The surface to be bound here poses a mixed chemical problem. Part of it is greasy and built from aliphatic side chains and prolines, and part is crowded with arginines, whose positive charges hold water tightly unless something answers them. An exposed strand edge also offers backbone groups in need of hydrogen-bonding partners. A binder must cover the grease, answer the charge and pair with the strand, all with one small fold.

The target was a universal stress protein from Catenulisporales, a member of a family widely linked to stress responses in bacteria. The binder was a 72-residue minibinder made of four helices. Every structure and every binding outcome described below was computed; none was measured.

Target sequence: MLRSPSVPIPLLRRAPRRTGPAPPPSSALLVVSQTSAAPSPDAVARAVEAADGSPVTVMTVLRIHGSGLGVPHPGLLPTAREREQGRAAIAAAIAALEASGAPAHGEIAITRAEARAIARTARAVGTTTVILDLPGPHGLRHLIEGSLAAQLRRRLRGEAVVVQ

Starting binder sequence: GPDGDDSWEEFEEFIRSLGSPRARRILREVLSNPEVMRELDRVLDEDGDIYTFEDLYRLLEEAYERYLRRRR

Predicted starting complex, target first:
């Protein structure tokens, strides 16, 4: 007879993650785009500096699309391709951080509310600096990042500094 | 399939692995009952941050419990 699962079943097959009941403190949270091939060198430098000897938490966010369908819909949960892209973005960021001398671990959140999930993660690991690395060749990405930063500043209310 | 891996199919396998008739009933209700799906929609908006399939199941469970409370 099964009880509550004691082993997490990841939505992403190979996402880097820490094990154990409580994550260690992490002064820096680096948020990367799920499609990022590599984090910007400036974002890596800021994350290493903000971490100040603690591990960096790297995070990406995948969206919950479509609602009210009554049956599973391809857009409601991320596809396997979207999950693989998120894992790859996390792995690339971890590699860049480790090459710069900072230990790192990854987190992937699936949500309709990016700022809420990022703030939740920041609080869970005790982050004092959130670095947003959301570069985009697609026109409106700088506006989207600005709106996200404003939402995060509201939610964190000075508990952490948000760097763009 | 390579172009259409379905997170819902993986989640259904997770639910089956629990061996819980209650978990299977909750999934069925969420997928077939519009009132339960509406509660899930509200729960997702309010606090739907998912890191694992266990998180998703807890959200479905909350939605179902809200539905039951409204029917009283």
């Amino acid at each position: 007879m099964l009880r509550s699962p004691s082993v997490p079943i990841p939505l992403l097959r190979r996402a880097p993650r820490r094990t154990g009941p409580a994550p260690p403190p992490s002064s820096a949270l680096l948020v990367v785009s799920q499609t990022s091939a590599a984090p910007s060198p400036d974002a890596v430098a800021r994350a290493v500096e903000a971490a100040d000897g603690s591990p960096v938490t790297v995070m990406t966010v995948l969206r919950i699309h479509g609602s009210g369908l009554g049956v599973p819909h391809p857009g409601l949960l991320p596809t396997a391709r979207e999950r693989e892209q998120g894992r790859a973005a996390i792995a690339a960021a971890i590699a860049a951080l480790e090459a710069s001398g900072a230990p790192a671990h990854g987190e992937i959140a699936i949500t309709r509310a990016e700022a809420r999930a990022i703030a939740r993660t920041a609080r869970a690991v005790g982050t004092t600096t959130v670095i947003l690395d959301l570069p985009g060749p697609h026109g409106l990405r700088h506006l989207i990042e600005g709106s996200l930063a404003a939402q995060l500043r509201r939610r964190l209310r000075g508990e952490a500094v948000v760097v763009q | 399939g390579p172009d259409g891996d379905d997170s819902w199919e993986e989640f259904e396998e997770f639910i089956r692995s629990l061996g819980s008739p209650r978990a299977r009933r909750i999934l069925r209700e969420v997928l077939s009952n519009p009132e339960v799906m509406r509660e899930l929609d509200r729960v997702l908006d309010e606090d739907g941050d998912i890191y694992t399939f266990e998180d998703l199941y807890r959200l479905l469970e909350e939605a179902y419990e809200r539905y039951l409370r409204r029917r009283r």

In the starting model, the binder's first helix lay over the target's L76 and L77 and reached R83. Its third helix and the loop after it faced the target's R112, R116 and R120, and I50 in that loop paired backbone to backbone with the target's I110. This design was the first baseline. Each variant below was made from the baseline of the moment and compared with it.

The first variant combined W8F, L18R and Y51D. W8, on helix 1, packed against the target's L76 and L77. L18, further along that helix, had no steady contact. Y51, in the loop after helix 3, packed on the target's E107 and A109 and hydrogen-bonded to T121. With all three introduced, the predicted verdict for binding was impairment, and a large one. The model gave no trustworthy pose, so new contacts could not be read. An acid at position 51 would have sat near the acidic E107, and that repulsion may have contributed. The baseline stood.

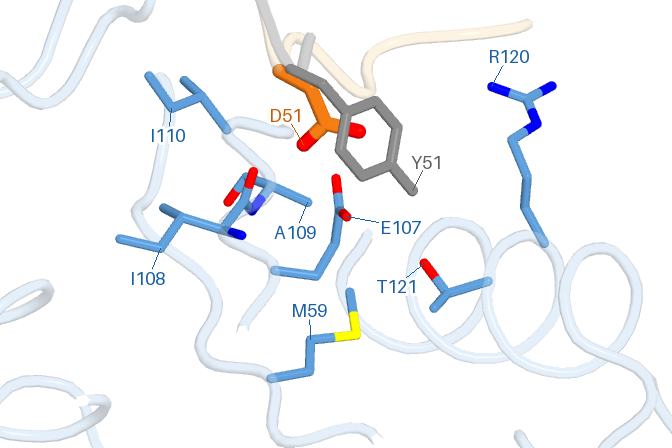
Close-up of Y51D, laid onto the earlier design's pose, with the old side chain in gray, the new one in orange and the target's residues, including E107, A109 and T121, in blue. The close-ups each come from a single predicted structure, whose polar contacts are dashed; the description keeps to bonds found in a majority of the models.

The next variant carried D5N and I50F. D5, in the loop before helix 1, touched nothing steadily, while I50 packed on the target's I110 and paired with its backbone. The pair was flagged as probably tighter than the baseline. F50 kept the backbone pairing and packed on the target's I64 as well as I110. N5 still made no steady contact. The pose shifted, bringing W8 onto the target's P74 while S7 let go of R83. The larger aromatic ring probably covered more of the greasy patch, though D5N was not tested apart from it. Both mutations were carried forward.

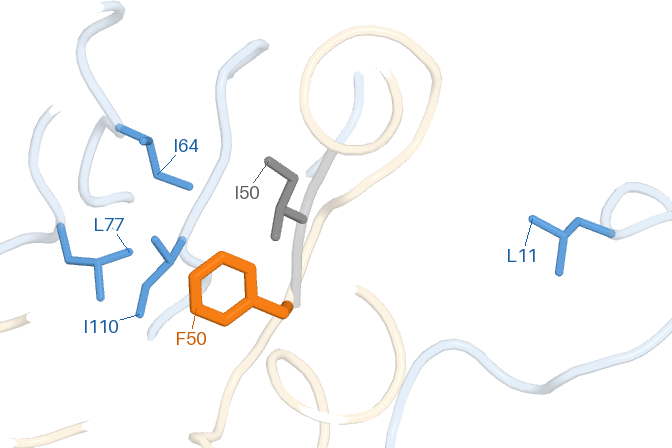
Close-up of I50F with the target's L11, I64, L77 and I110.

D41N and R58L came next. D41, on helix 3, packed on the target's P72, H73 and P74 and held R112 through both a backbone hydrogen bond and a salt bridge. R58, on helix 4, hydrogen-bonded to the backbone of P16 and packed on T19. The predicted effect on binding, judged against the baseline, was neutral. N41 kept its packing and hydrogen-bonded to R112, while L58 kept only T19. An amide can still hydrogen-bond to an arginine, which may be why so little changed. The baseline was retained.

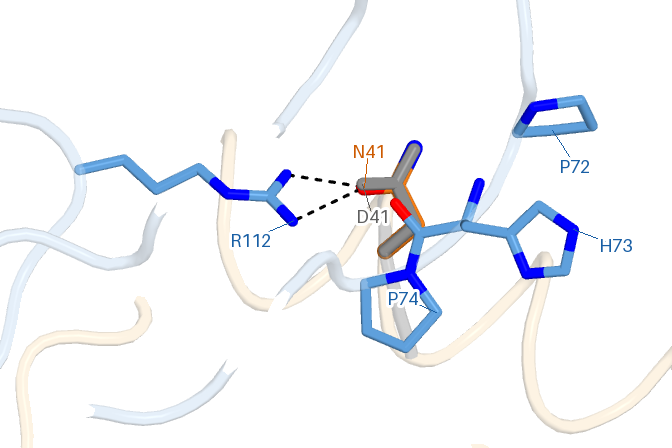
Close-up of D41N with the target's P72, H73, P74 and R112.

Another variant joined I26D, G48R and E54D. I26, on helix 2, had no steady target contact. G48, in the loop after helix 3, lightly brushed the target's I110 and R116, and E54, on helix 4, packed on T19. Predicted binding was far worse than that of the baseline, which therefore stayed in place. Again the complex could not be modelled with confidence. An arginine at position 48 would have brought positive charge towards the target's R116, a plausible part of the problem.

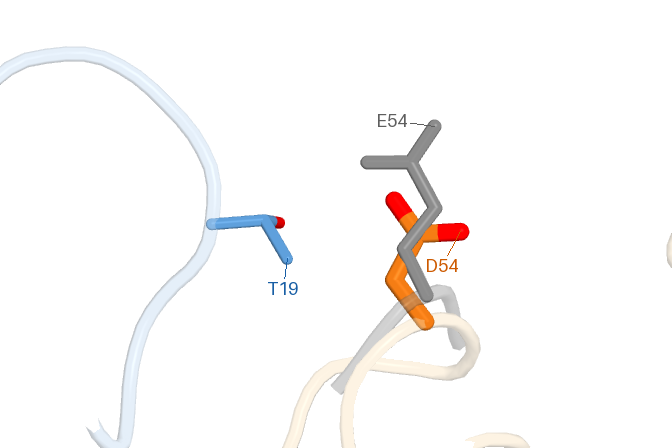
Close-up of E54D, laid onto the earlier design's pose, with the target's T19.

Helix 4 was altered at three places by D55T, R58W and R69V. D55 packed on the target's R18 and hydrogen-bonded to T19, through both its backbone and its side chain. R58 made the contacts with P16 and T19 already described, and R69 touched nothing steadily. The computed annotation was that these mutations made the binder bind the target worse. T55 only grazed R17, R18 and T19, whereas W58 packed on A15, P16 and T19; V69 made no steady contact. The pose moved, and Y51 lost a hydrogen bond to R18. Removing a negative charge beside arginines may have cost more than the tryptophan's packing gained. None of the three was kept.

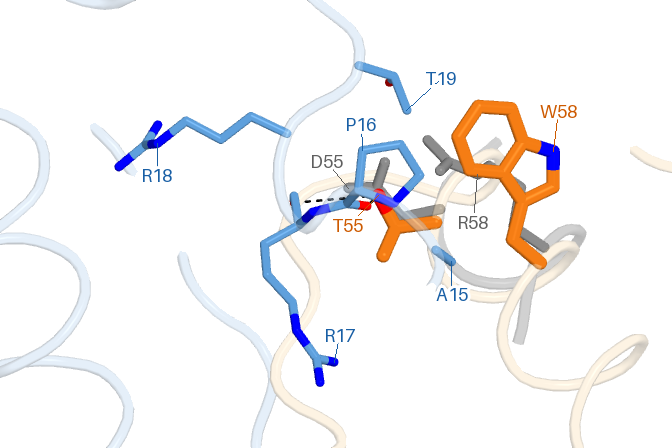
Close-up of R58W and D55T with the target's A15, P16, R17, R18 and T19.

The variant with D45Q, E62K and R66W followed. D45, on helix 3, formed a salt bridge with the target's R112 and a backbone hydrogen bond to R116. E62 and R66, on helix 4, had no steady contacts. This variant was predicted to bind the target much worse, so the baseline did not change. Q45 kept the backbone bond but merely packed on R112, K62 skimmed A15 and P16, and W66 touched nothing steadily. In the shifted pose, L44 also lost its packing on R112. Glutamine carries no charge to pair with an arginine, which may explain part of the loss.

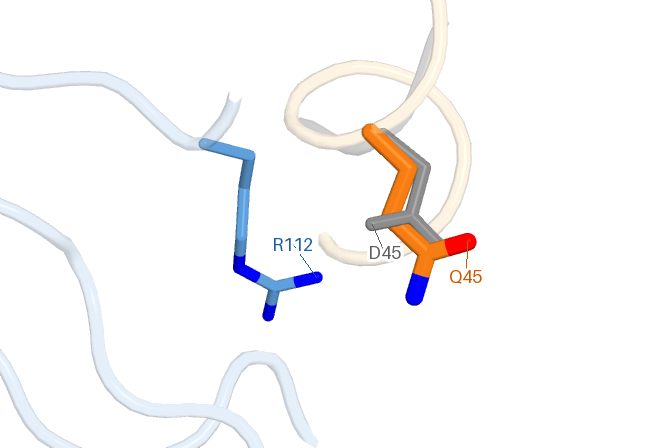
Close-up of D45Q with the target's R112.

D47Y, F50Y and L56W were then combined. D47, in the loop after helix 3, made a backbone hydrogen bond to the target's R17 and salt bridges with R17 and R120. F50 packed on I64 and I110 and paired with the latter's backbone, and L56, on helix 4, packed on L77. If these were introduced, the predicted verdict for binding was strong impairment. No reliable pose emerged. Losing the acid that faced two arginines is one likely contributor, but the three changes cannot be separated. The baseline held.

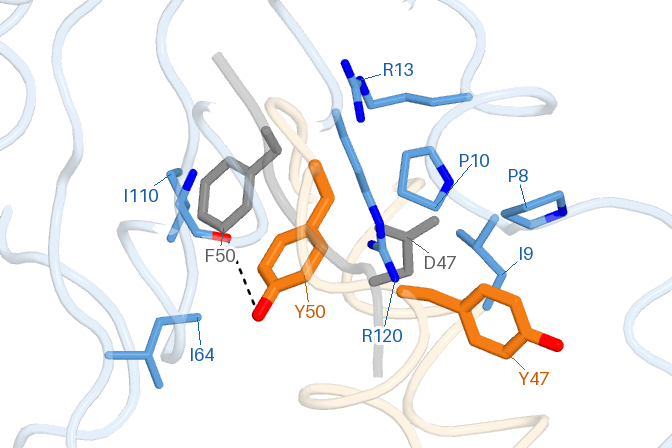
Close-up of F50Y and D47Y with target residues including R13, I64, I110 and R120.

E61D and E62P changed two neighbors on helix 4, neither of which had a steady target contact. The variant was flagged as probably looser than the baseline, and the mutations were dropped. The new residues made no steady contact either, so the interface does not explain the result. Proline tends to disrupt helices, so the damage may have been to the binder's own fold.

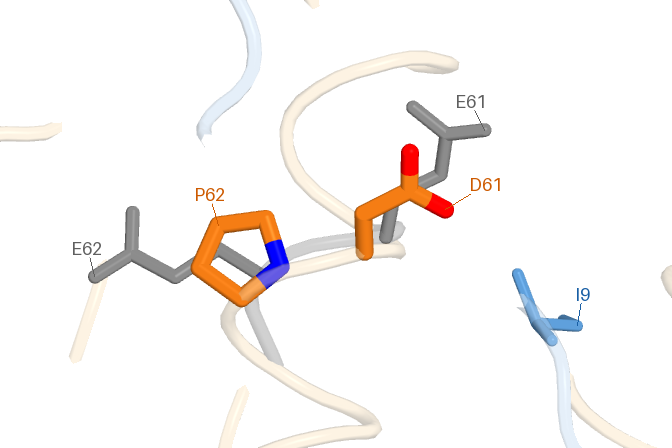
Close-up of E61D and E62P, with the old binder laid onto the new pose, and the target's I9.

The next combination was F11V, E46K and E61K. F11, on helix 1, packed on the target's L77. E46, on helix 3, gave R116 a backbone hydrogen bond, and E61 had no steady contact. The predicted effect on binding, judged against the baseline, was a large reduction. V11 lost L77, K46 kept its backbone bond and K61 touched nothing steadily. The pose shifted, and S7 and W8 lost hydrogen bonds to the backbones of L77 and G75. A lysine side chain near R116 adds like charge, which may have hurt. The baseline remained.

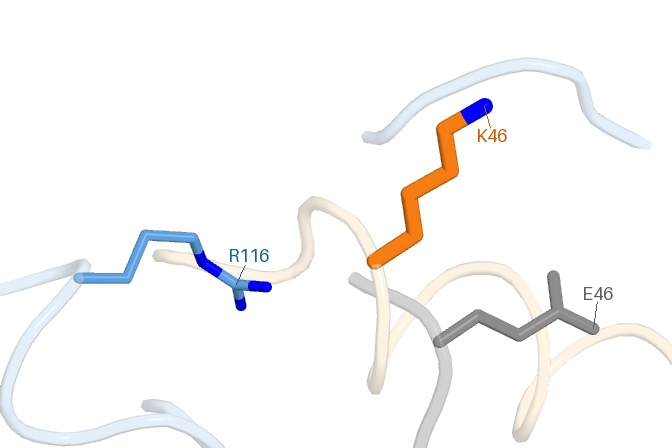
Close-up of E46K with the target's R116.

D47W was paired with R69K. D47 had the contacts with R17 and R120 described earlier, and R69 had none that were steady. Predicted binding was far worse than that of the baseline, which was kept. W47 retained only a backbone hydrogen bond to R120, and K69 remained without steady contact. As the pose shifted, N5 gained hydrogen bonds to the backbones of P74 and L77, but W8 lost P74. Tryptophan has no charge to offer an arginine, so position 47 is the likelier culprit, though not a proven one.

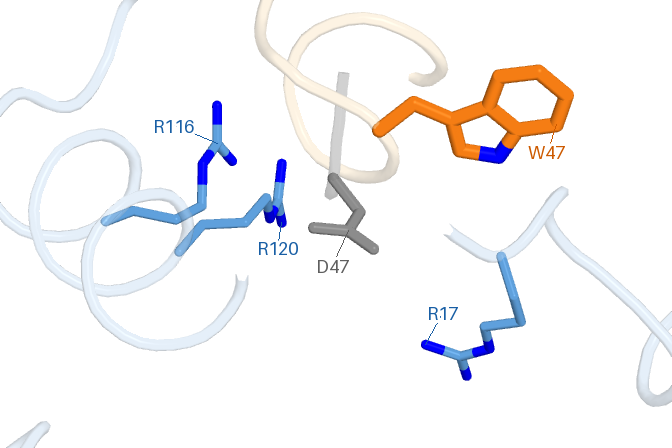
Close-up of D47W with the target's R17, R116 and R120.

S17E, D41E and L60M came together. S17, near the end of helix 1, and L60, on helix 4, had no steady contacts, while D41 packed on P72, H73 and P74 and gripped R112. The computed annotation was that these mutations made the binder bind the target better. E17 formed a salt bridge with the target's R13. E41 gave up R112 for a hydrogen bond to the backbone of G68, and M60 made no steady contact. In the shifted pose, P2 packed on P72, H73 and P74, while W8 left P74. The new charge pair at position 17 is a plausible source of the gain. All three mutations joined the baseline.

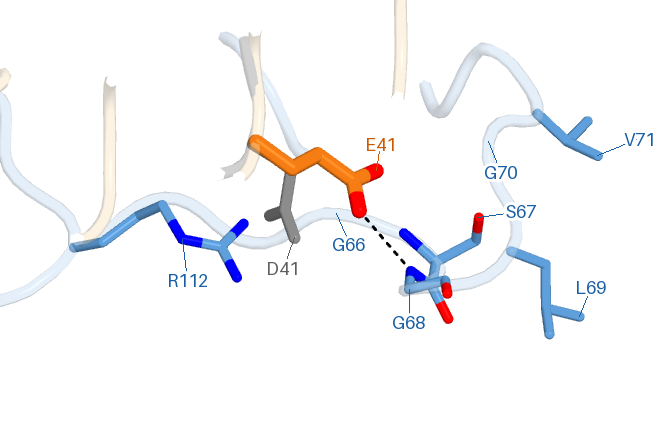
Close-up of D41E, with the old binder laid onto the new pose, and target residues including G68, G70 and R112.

E13R, S20D and E41D were tested on that design. The binder's E13, on helix 1, formed a salt bridge with the target's R13. S20, in the following loop, had no steady contact, and E41 bonded to the backbone of G68. This variant was predicted to bind the target about as well, and the baseline was left unchanged. The new residues at 13 and 20 made no steady contacts. D41 hydrogen-bonded to S67 and recovered both its backbone bond and its salt bridge with R112. That recovery may have offset the charge pair lost at position 13.

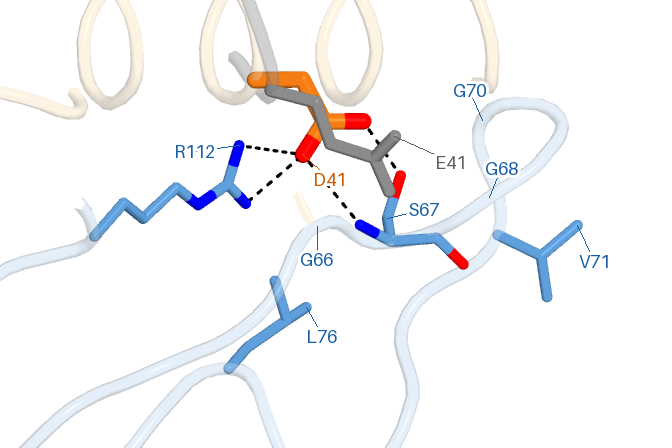
Close-up of E41D with target residues including S67, G68 and R112.

M37S, E41Y and G48Y followed. M37, on helix 3, packed on the target's G70, P72 and L76. E41 held the backbone of G68, and G48 lightly met I110 and R116. With these introduced, the predicted verdict for binding was severe impairment, and the baseline survived. S37 bonded to the backbone of G70 and packed on V71 and P72. Y41 packed broadly from G66 to R112 and bonded to the backbones of H65 and H73, while Y48 packed on R13, R14 and A15. With so many contacts gained, the contact pattern does not account for the drop.

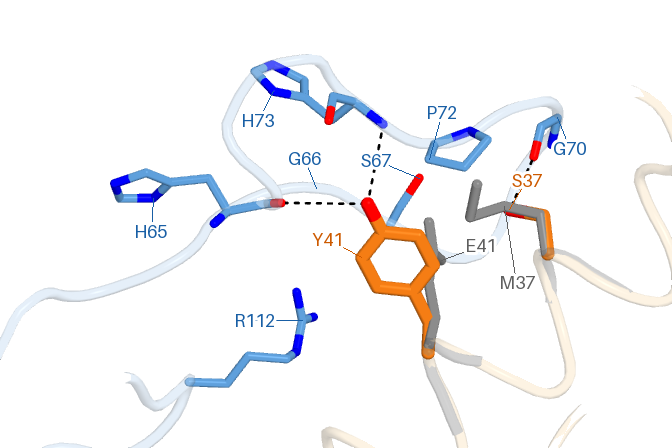
Close-up of E41Y and M37S, with the old binder laid onto the new pose, and target residues including H65, G70, P72 and R112.

L31I, D49Y and Y51F were introduced together. L31, on helix 2, packed on the target's P72. D49, in the loop after helix 3, hydrogen-bonded to T111 and formed salt bridges with R116 and R120. Y51 paired with the backbone of L11 and packed on E107, I108 and A109. The variant was flagged as probably much looser than the baseline, and it was set aside. I31 scarcely met P72, Y49 packed on A109, T111, A117 and R120 without any salt bridge, and F51 kept its packing but lost L11. Tyrosine cannot replace an acid's charge between two arginines, a likely part of the cost.

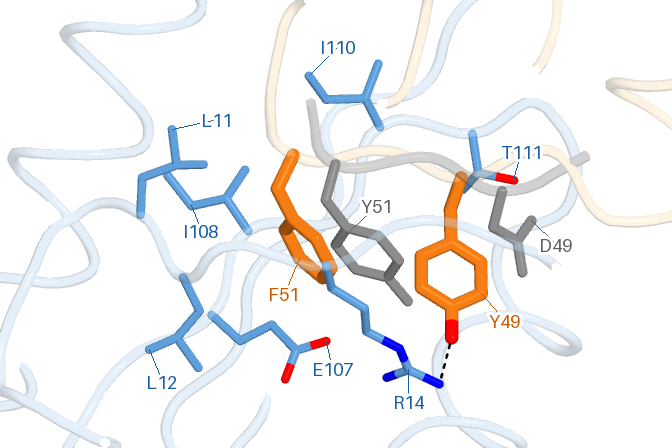
Close-up of Y51F and D49Y with target residues including L11, E107, I108 and T111.

D6A and E17D were the next pair. D6, on helix 1, packed on the target's A80 and hydrogen-bonded to its backbone, and E17 formed its salt bridge with R13. The predicted effect on binding, judged against the baseline, was a large reduction, so neither mutation was kept. Neither new residue made a steady contact, and P2 lost P72, H73 and P74. Alanine's side chain cannot hydrogen-bond, which fits the loss at A80, but the two mutations were not separated.

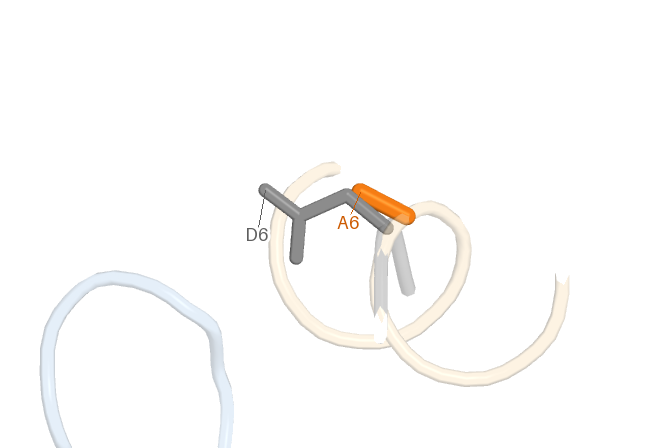
Close-up of D6A, with the old binder laid onto the new pose and no target residue near enough to be drawn.

S7N, F50D and E54S were then combined. S7, on helix 1, packed on L77 and hydrogen-bonded to R83 and to the backbone of P78. F50 packed on L11, I64, L77 and I110 and paired with I110's backbone. E54 paired with R13's backbone and formed a salt bridge with R14. Predicted binding was far worse than that of the baseline, which stood. The model settled on no dependable pose. Placing a charged aspartate among aliphatic side chains was probably unfavorable.

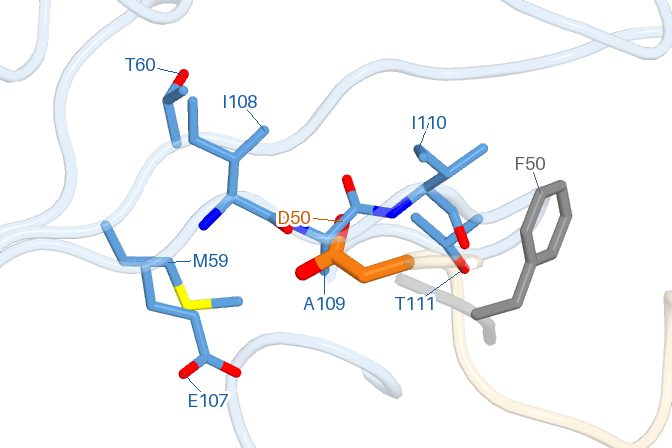
Close-up of F50D, laid onto the earlier design's pose, with target residues including E107, I108, A109 and I110.

E41N, F50I and T52R made up another variant. E41 held G68's backbone, F50 filled the greasy patch just described, and T52, in the loop before helix 4, packed on L12, R14 and A15. The computed annotation was that these mutations made the binder bind the target no differently. N41 hydrogen-bonded to R112 through backbone and side chain, I50 kept its pairing but packed only on I110, and R52 just grazed P10. Y51 gained hydrogen bonds to T121 and to the backbone of A117, while P2 lost P72 and P74. Isoleucine is still greasy, which may be why position 50 tolerated it. The baseline was not replaced.

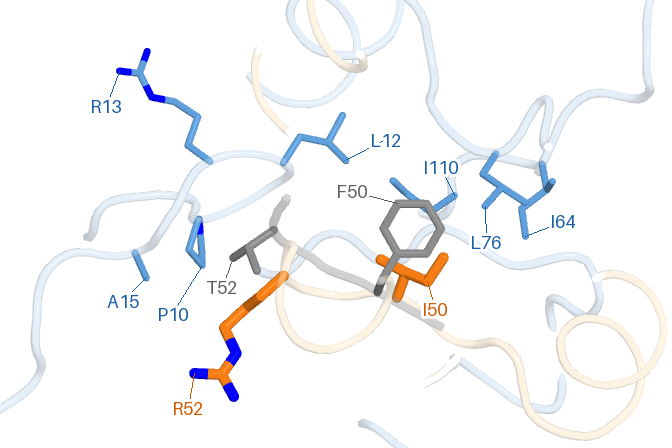
Close-up of F50I and T52R with target residues including P10, L12, I64 and I110.

E41D, E46Q and L56F were tried together. E41 bonded to the backbone of G68, E46 gave R116 a backbone hydrogen bond, and L56 packed on L77. This variant was predicted to bind the target better, and all three mutations were carried forward. D41 kept G68 and added a backbone bond and a salt bridge to R112. Q46 and F56 kept the contacts of the residues they replaced. Elsewhere, W8 packed on P74, F11 on L77 and M37 on V71. The restored charge pair with R112 may have helped, although the gain cannot be assigned to any one mutation.

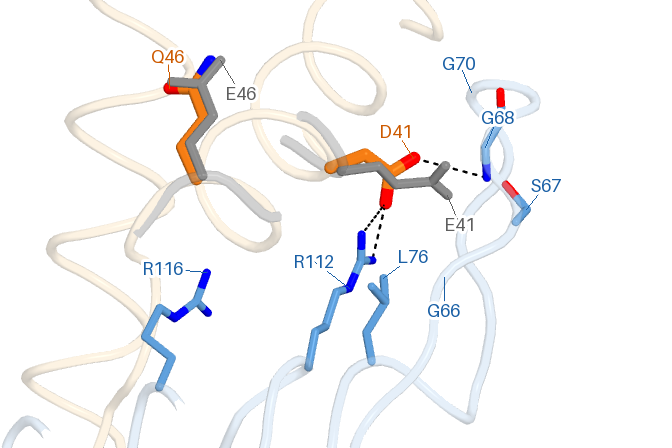
Close-up of E41D and E46Q with target residues including G68, R112 and R116.

That variant was the overall best, predicted to bind far better than the starting design. It differed from the start by D5N, S17E, E46Q, I50F, L56F and L60M, with position 41 back to its original aspartate.

Final binder sequence: GPDGNDSWEEFEEFIRELGSPRARRILREVLSNPEVMRELDRVLDQDGDFYTFEDFYRLMEEAYERYLRRRR

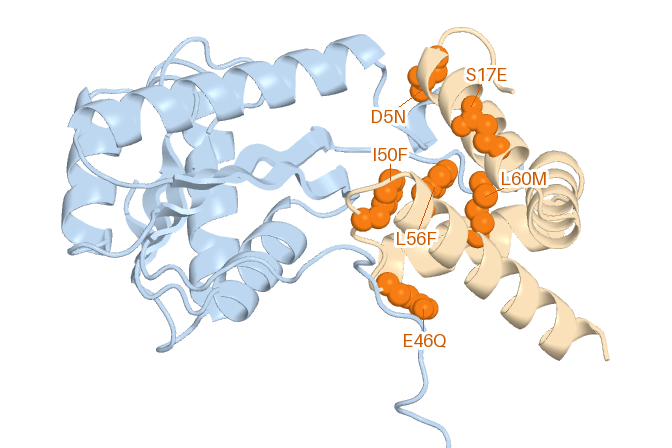
The whole final complex, with the target in pale blue, the binder in pale orange and the side chains that differ from the start as orange spheres.

What does this target want from a binder? Where the arginines cluster, the predictions favor acids: D45 and D41 for R112, D47 for R120, and D49 for R116 and R120. Uncharged replacements at 45, 47 and 49 all appeared in much weaker variants, always alongside other changes. Position 41 was more forgiving: aspartate, glutamate and asparagine all appeared in variants that held their ground or improved, whereas tyrosine appeared only in a poor one. At position 46 the backbone made the contact, so glutamine was acceptable there, while lysine came with a large loss.

Over the greasy patch, position 50 calls for a hydrophobic side chain that leaves the pairing with I110 intact. Phenylalanine and isoleucine both served, and the variants with tyrosine or aspartate fared badly. W8, F11 and F56 cover L76 and L77, and M37 covers the loop from G70 to P72. At position 56, leucine and phenylalanine both worked, while tryptophan appeared only in a failed combination. Along helix 1, small polar or acidic residues suit the edge of the site: S7 and E10 reach R83, and D6 holds the backbone of A80.

The predictions advise against adding positive charge beside the arginines, giving up acids that face them, or putting a charge into the greasy patch. They also suggest leaving G48 alone and keeping proline out of helix 4. Most of these mutations were tested in company, so each lesson is a strong hint to be checked one change at a time.